Side-chain swaps in a nanobody against corrinoid adenosyltransferase

An arginine, flanked on its helix by another arginine and a glutamate, marks this site on the target, corrinoid adenosyltransferase from a Bacteroidales bacterium. The binder is a nanobody with three binding loops, CDR1 to CDR3. No design here has been made or tested; all structures and outcomes are predictions.

Target sequence: MTKIYTKTGDKGTSGLIGGTRVSKDDIRLDAYGSLDELNAILGLVISELHDKHDAEYVQLIQHQLFRLGSSLATDKTVKDPHFKEPVTEDRLLRMEQEIDDLLSKLPEQDRFILPGGNKSASLCHVARTVCRRAERLTVKVSKIHDVDEGIIVYLNRLSDYLYCLARKACLFDSQEIFWDPAK

Starting binder: QVQLQESGGGLVQAGGSLRLSCAASGGTKYIKAMGWFRQAPGKEREFVAASSRIVRIRYYADSVRGRFTISRDNAKNTVYLEMNSLKPEDTAVYYCAAADDEILDFRNPELVEFWGQGTQVTVSS

Predicted complex (target, then binder):
């Protein structure tokens, strides 16, 4: 049996794509790890979605997040022509179209909604908040390192999509719970 | 960095109307919620109204519900506050506020990420 562990990471370092060794607490690895976490949560979201179109689209988003993570984990000071643009305009436009379609079918709100209502909606909201944290971490990286701005735009739009999806998921078999500011 | 600029304040008679505007510039793609707070002399800054881009929600403090209307022009990244049936107790400095979260309790000013400079509204009896 091949050893499960290597000792390369035991010294608190990790490799970027391109071979550069950095500390495990490097902000690029923090941003990458947050995308990895988001992607895992999207797997949970898919398992609870009732609409096949939505489940298939979220899975396409999982593939896209893998590209974003690879881009964030790449040492841009080492030129690597094998990595392509992590976000194409058509992928962003598709997400915006999905948001618009969801919004056209959702009721307007005059009060804030508590995240929840059912399990599917709750998981979408967890994914949404993790996506927002991933965006913030990516912005921090962008202040120090070269980051494709399309990544930040994509994560921003994804949190919008997940909000709309949460509402649709909640209304499938439940009622939205409105926040009461008096409480 | 996001900057918020209010306009439209002034002096108005009780029962009158006034329209405030707040234009956002610089990094506006990160703004999801925009709204208004107000601060009367000697009082804490209090929430007035908020509007969110993606959830298409308009949300009001009880003291202004039915009298004030918030609206938003997403193309201009501008939020408006239409204030009708004004009362002397509406006298305050009105601050534009913005945040990159549509779910947060916007009534808590500590969750506001960006503030405007404020515009004075004075309602005379």
């Amino acid at each position: 049996m091949t050893k499960i562990y290597t000792k390369t990471g035991d010294k608190g370092t990790s490799g970027l794509i391109g071979g550069t060794r950095v500390s495990k607490d490097d902000i690029r690895l923090d941003a990458y790890g947050s995308l990895d976490e988001l992607n895992a949560i999207l797997g949970l979201v898919i398992s609870e979605l009732h609409d096949k179109h939505d489940a298939e689209y979220v899975q396409l988003i999982q593939h896209q997040l893998f590209r974003l993570g690879s881009s964030l984990a790449t040492d841009k000071t080492v030129k690597d022509p094998h990595f392509k643009e992590p976000v194409t305009e058509d992928r962003l436009l598709r997400m915006e179209q999905e948001i618009d379609d969801l919004l056209s079918k959702l009721p307007e709100q005059d009060r804030f909604i508590l995240p929840g209502g059912n399990k599917s909606a709750s998981l979408c909201h967890v994914a949404r908040t993790v996506c927002r944290r991933a965006e913030r971490l990516t912005v921090k990286v962008s202040k120090i390192h070269d980051v494709d701005e399309g990544i930040i735009v994509y994560l921003n739009r994804l949190s919008d999509y997940l909000y709309c999806l949460a509402r649709k998921a909640c209304l499938f078999d439940s009622q939205e719970i409105f926040w009461d500011p008096a409480k | 960095q996001v900057q918020l600029q209010e306009s439209g304040g002034g002096l108005v008679q009780a029962g009158g109307s006034l329209r405030l505007s707040c234009a956002a510039s610089g990094g506006t793609k990160y703004i999801k919620a925009m709204g208004w707070f107000r601060q009367a002399p000697g009082k804490e800054r209090e929430f007035v109204a908020a509007s969110s881009r993606i959830v298409r929600i308009r949300y009001y403090a009880d003291s202004v519900r039915g009298r004030f209307t918030i609206s938003r022009d997403n193309a201009k990244n501008t939020v408006y506050l239409e204030m009708n049936s004004l009362k002397p107790e509406d006298t305050a400095v009105y601050y534009c506020a913005a945040a990159d979260d549509e779910i947060l309790d916007f009534r808590n000013p500590e969750l506001v990420e960006f503030w405007g400079q404020g515009t004075q509204v004075t309602v005379s009896s």

Numbering runs sequentially along each chain, not by an antibody scheme. Each mutant is built from and compared with the template, the best design so far.

Does Lys29→Leu make the nanobody bind better? Yes, predicted binding goes up. The starting design has no reliable modelled placement, whereas Leu29 in CDR1 rests on the target's Val153 and makes a backbone hydrogen bond to its Asn156. A nonpolar side chain probably suits that valine better than a charged one. This mutant becomes the template.

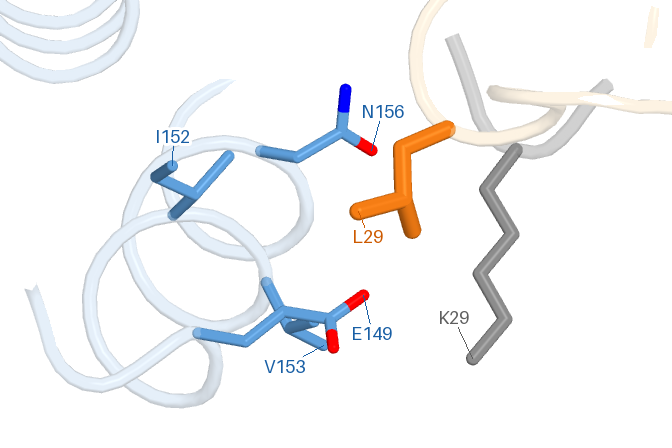
Lys29→Leu is shown with the old side chain gray, the new one orange, and target residues, including Val153 and Asn156, blue. These views use one predicted model apiece and draw its polar contacts as dashes; the discussion ignores those that don't recur across predictions.

Would Asp100→Tyr be a step backward for this binder? Yes, predicted binding worsens. In CDR3, Asp100 holds the target's Arg132 through a salt bridge and a backbone hydrogen bond. With tyrosine the complex cannot be placed reliably, perhaps because the ring is too bulky here. The swap is dropped.

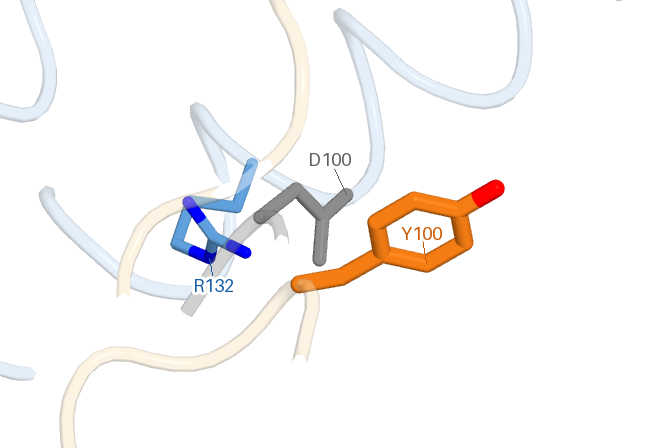
Asp100→Tyr appears beside target Arg132.

Would Val55→Leu be expected to raise or lower binding? Raise it, most likely. This CDR2 residue keeps touching the target's Tyr163 and trades its Gln109 for Asp160. Binder Ile57 shifts from target Asp110 onto Tyr163, while binder Arg53 loses both a salt bridge to target Asp160 and a like-charge approach to target Arg157. Leucine's longer reach may reseat the loop, and it is kept.

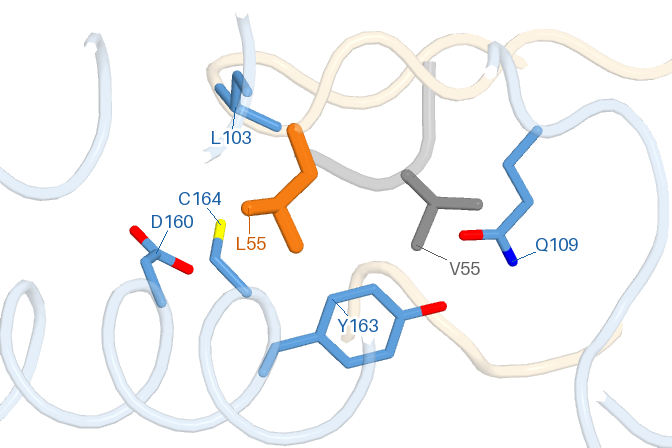
Val55→Leu appears with target Gln109, Asp160 and Tyr163.

If Ile54→Arg + Asp100→Asn were made, would binding suffer? No, it is predicted to improve. Ile54 in CDR2 touches only target Asp160; arginine adds a salt bridge to target Glu96 and lies against target Arg157 despite their like charges. Asn100 gives up the salt bridge to target Arg132 but retains the backbone bond. Binder Leu104 meets target Phe112, while binder Asp105 leaves that ring and target Trp179. Both swaps are kept, with neither credited alone.

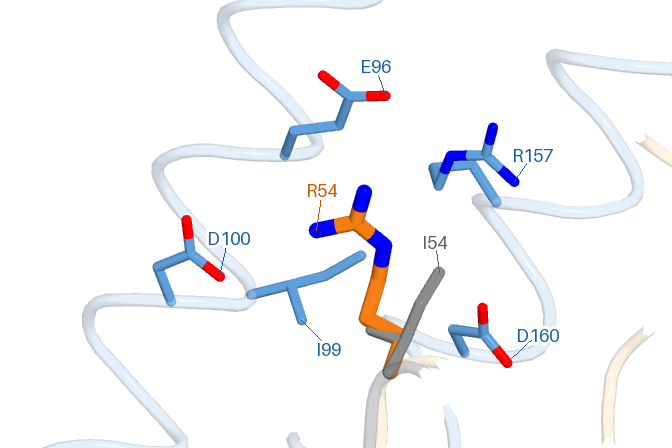
Ile54→Arg is drawn with target Glu96, Arg157 and Asp160.

Does binding get worse or better with Tyr30→Ile + Asp101→Val? Far better, the prediction says. Tyr30 leans on the target's Val139 and Ile152, whereas Ile30 settles on its Val153 and Asn156, with a backbone hydrogen bond to the latter. Val101 only grazes target Arg132, where aspartate forms a salt bridge. Meanwhile binder Asn100 gains hydrogen bonds to target Arg132 and Asn156, and binder Leu29 gains a backbone bond to target Arg157. The pair may seat both loops more snugly, and both swaps carry forward.

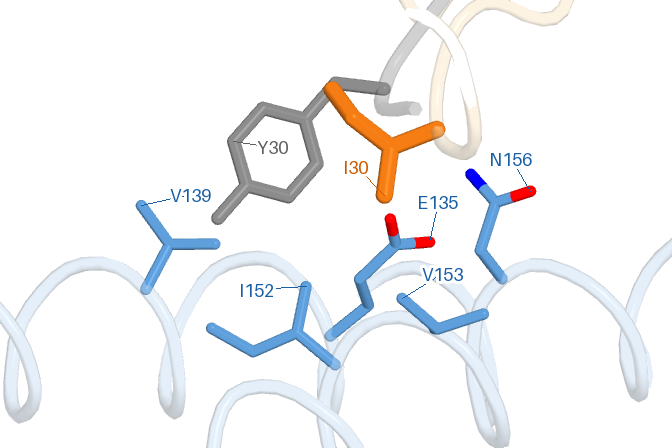
Tyr30→Ile appears among target Val139, Ile152, Val153 and Asn156.

Does Arg107→Val enhance binding? No, predicted binding is essentially unaltered. This CDR3 position loses its contact with target Phe112, and binder Arg54 slips off target Ile99, suggesting that neither contact contributes much. The template stands.

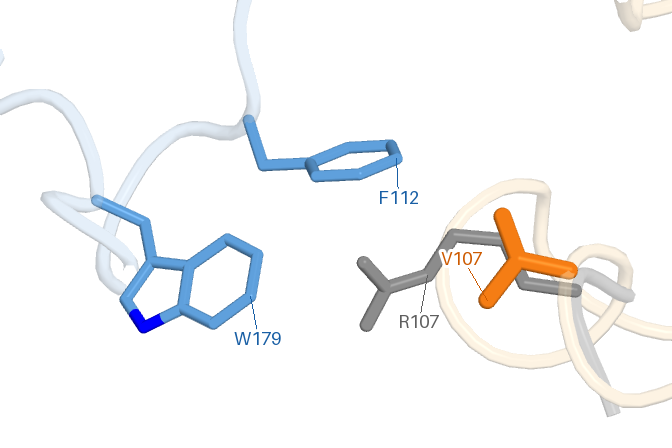
Arg107→Val is shown near target Phe112 and Trp179.

Does Leu55→Val + Asn100→Asp make the nanobody bind better? No, it is predicted to bind worse. Val55 still touches the target's Asp160 and Tyr163 and adds Cys164. Binder Asp100 regains the salt bridge to target Arg132, but its hydrogen bond to target Glu135 gives way to a meeting of negative charges. That repulsion or the shorter valine could be responsible, and neither swap is kept.

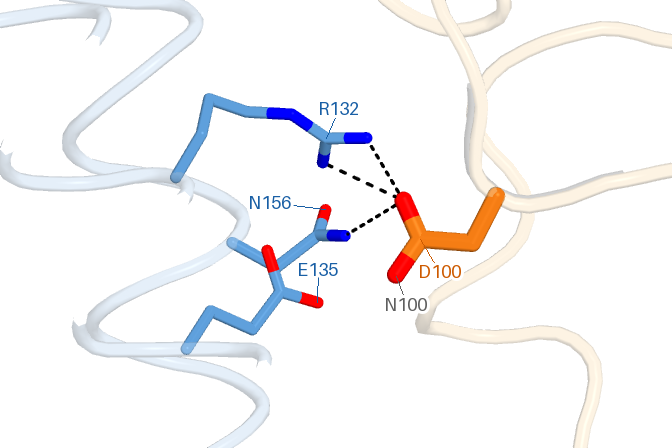
Asn100→Asp appears with target Arg132, Glu135 and Asn156.

Would Leu55→Ser + Arg107→Gln be a step backward? Yes, predicted binding worsens greatly. Ser55 reaches target Tyr163 but no longer Asp160, and Gln107 only brushes target Phe112. Since valine at 107 is tolerated, the likelier cause is losing leucine's nonpolar bulk. Both swaps are discarded.

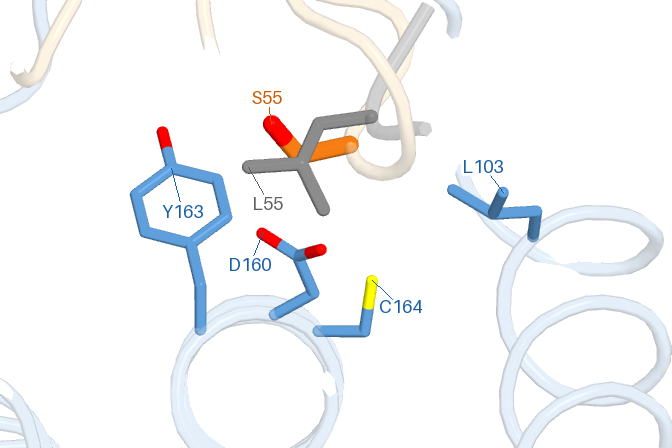
Leu55→Ser is drawn with target Asp160, Tyr163 and Cys164.

Would Asn100→Asp + Leu104→Phe be expected to raise or lower binding? Neither; it would likely stay about the same. Aspartate again pairs with target Arg132 at the price of approaching target Glu135. In CDR3, Phe104 covers the target's Phe112 and Trp179 just as leucine does. The effects may be small or may cancel, and the template is unchanged.

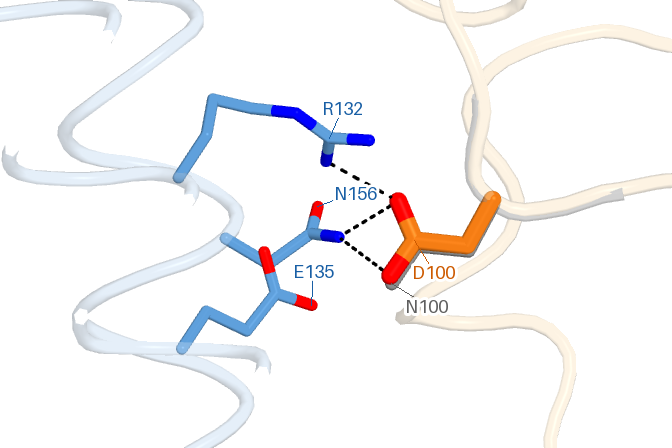
Asn100→Asp is shown beside target Arg132, Glu135 and Asn156.

If Arg56→Phe were made, would binding suffer? Yes, it is predicted to. Either side chain at this CDR2 position lies against target Leu103, so the contacts do not explain the loss. Arginine stays.

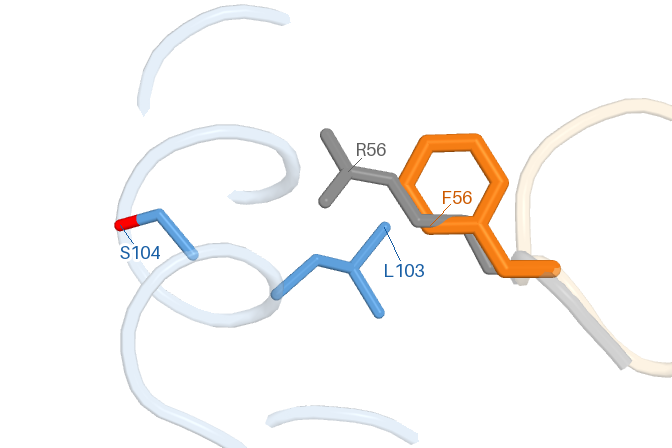
Arg56→Phe appears near target Leu103 and Ser104.

Does binding get worse or better with Leu29→Val + Asn100→Tyr? Worse, by prediction. Val29 preserves leucine's contacts. Tyr100 presses on target Glu135 and still hydrogen-bonds to it, but loses the side-chain bonds to target Arg132 and Asn156. Binder Glu102 also loses its salt bridge to target Arg128. Tyrosine again looks a poor fit, though valine may share the blame. Neither is retained.

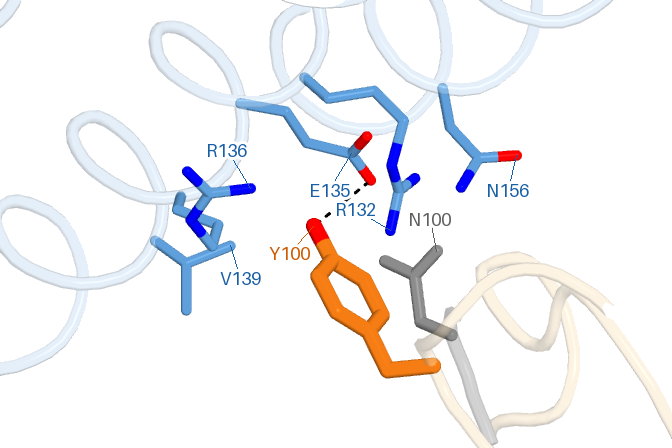
Asn100→Tyr is drawn among target Arg132, Glu135 and Asn156.

Does Arg54→Leu + Ile103→Leu + Leu104→Arg enhance binding? No, modelled binding hardly changes. Leu54 touches only target Arg157, giving up salt bridges to the target's Glu96 and Asp100, but binder Arg56 picks up the latter, perhaps compensating. Binder positions 103 and 104 stay on target Phe112, although Arg104 leaves target Trp179 and nears the positive target Arg128. The template stands.

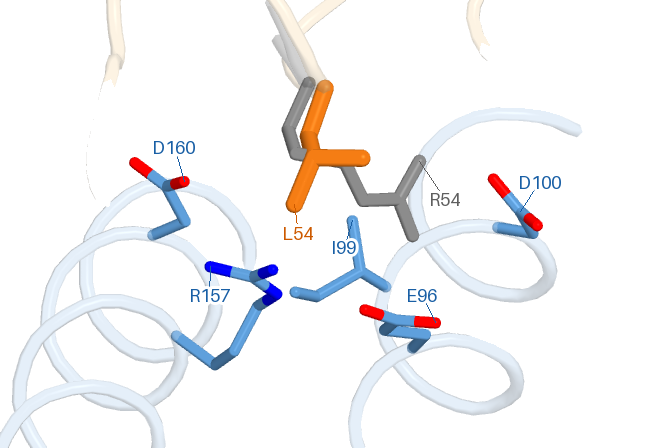
Arg54→Leu appears with target Glu96, Asp100 and Arg157.

Does Ile30→Phe + Arg54→Asp + Val101→Ile make the nanobody bind better? No, predicted binding is far worse. Phe30 spreads onto the target's Glu149 and Ile152, keeping its backbone bond to Asn156 but not its packing there. Asp54 pairs with target Arg157, yet forfeits arginine's salt bridges and sits near the negative target Asp160. Ile101, like valine, just skims target Arg132. Bulk at 30 and repulsion at 54 are both plausible causes, and all three swaps are dropped.

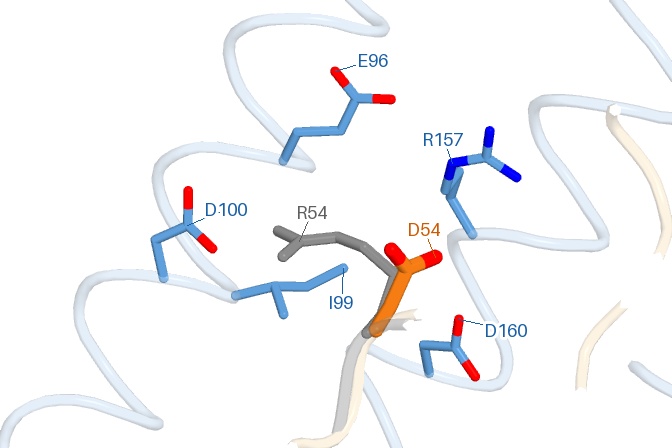
Arg54→Asp is shown with target Glu96, Arg157 and Asp160.

Would Arg54→Leu + Arg107→Ile be a step backward? No, the prediction is more like standing still. Leu54 again retains only target Arg157 while binder Arg56 takes over the bridge to target Asp100, and Ile107 lets go of target Phe112. Both replaced arginines seem dispensable, but the template stays.

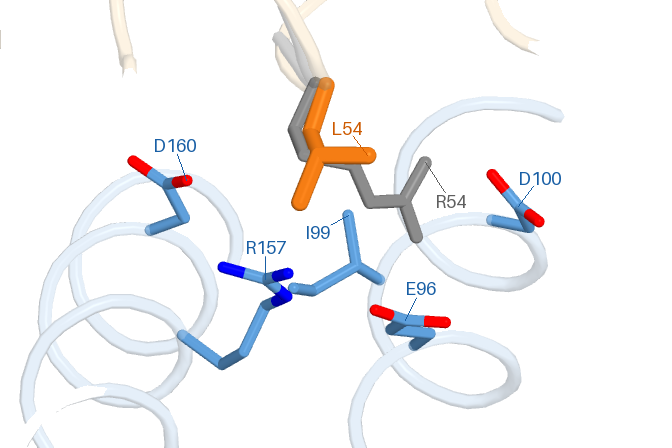
Arg54→Leu is drawn beside target Glu96, Asp100 and Arg157.

Would Ala33→Val + Leu104→His + Arg107→Leu be expected to raise or lower binding? Raise it, most likely. Position 33 in CDR1 has no lasting target contact before or after. His104 keeps target Phe112 but loses Trp179, and Leu107 replaces arginine against Phe112. The contacts do not explain the gain, and all three swaps enter the template together.

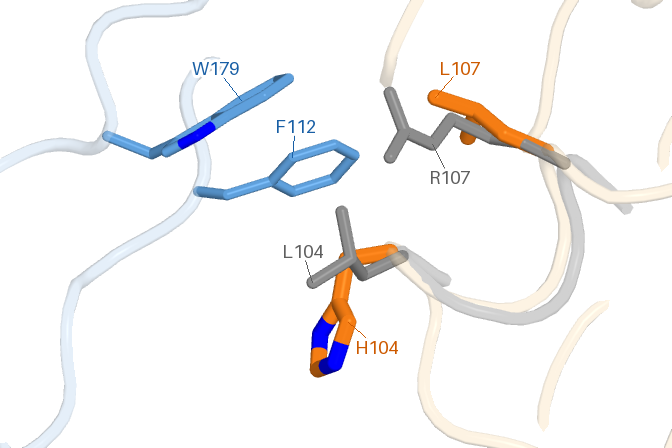
Leu104→His + Arg107→Leu appears with target Phe112 and Trp179.

If Leu55→Ile were made, would binding suffer? No, it is expected to hold steady. Isoleucine keeps the target's Asp160 and Tyr163 and adds Cys164, suggesting that a similarly sized nonpolar group serves equally well. Leucine remains.

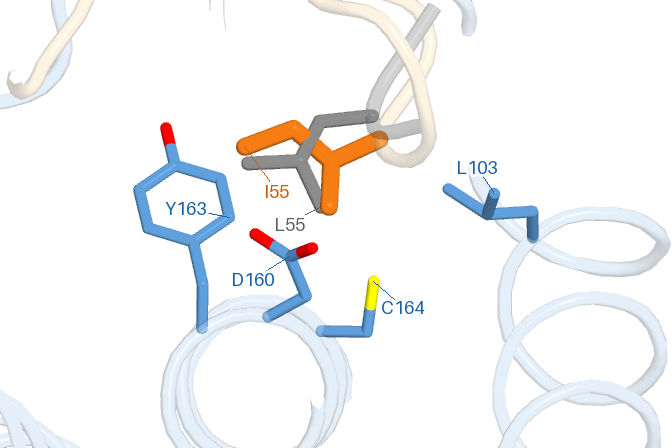
Leu55→Ile is shown near target Asp160, Tyr163 and Cys164.

Does predicted binding get worse or better with Arg54→Ile? Most likely neither. The salt bridge to target Glu96 disappears, but so does the like-charge pairing with target Arg157. Isoleucine nestles against the target's Ile99, Arg157 and Asp160, and binder Arg56 bridges to target Asp100. These changes apparently balance, and the template is unchanged.

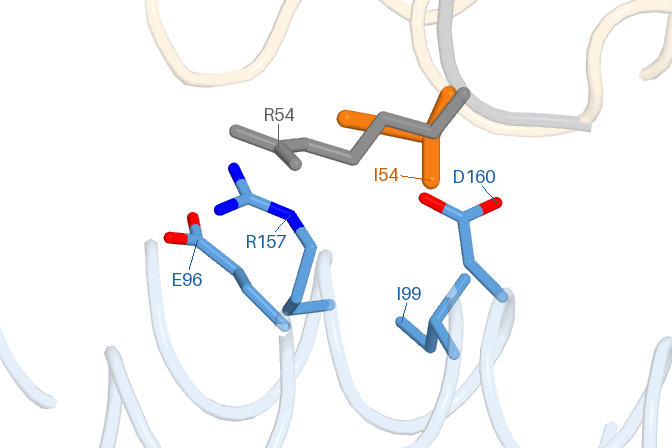
Arg54→Ile appears among target Glu96, Ile99, Arg157 and Asp160.

The best design, predicted to bind far better than the start, carries Lys29→Leu + Tyr30→Ile + Ala33→Val + Ile54→Arg + Val55→Leu + Asp100→Asn + Asp101→Val + Leu104→His + Arg107→Leu.

Final binder: QVQLQESGGGLVQAGGSLRLSCAASGGTLIIKVMGWFRQAPGKEREFVAASSRRLRIRYYADSVRGRFTISRDNAKNTVYLEMNSLKPEDTAVYYCAAANVEIHDFLNPELVEFWGQGTQVTVSS

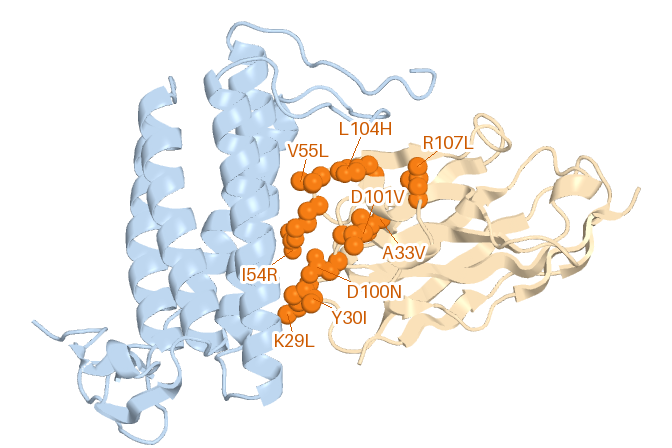
The final complex shows the target pale blue, the binder pale orange and the changed side chains as orange spheres.

Against this target, the predictions favor medium-sized aliphatic side chains at binder positions 29 and 30, resting on target Val153 with backbone bonds to its Arg157 and Asn156, and leucine or isoleucine at 55 against target Tyr163. They favor a polar network around target Arg132: binder Asn100 bonds to it and to target Glu135 and Asn156, while the unchanged binder Glu102 bridges it and target Arg128. Nearby, binder Lys32 pairs with target Asp160. Binder Tyr59, Ile103, His104 and Leu107 gather around target Phe112, though 104 and 107 tolerate variety, and position 54 accepts arginine or an aliphatic residue. The predictions disfavor lysine at 29, tyrosine at 100, phenylalanine at 56 and smaller side chains at 55, and, judging only from a combined mutant, phenylalanine at 30 with aspartate at 54.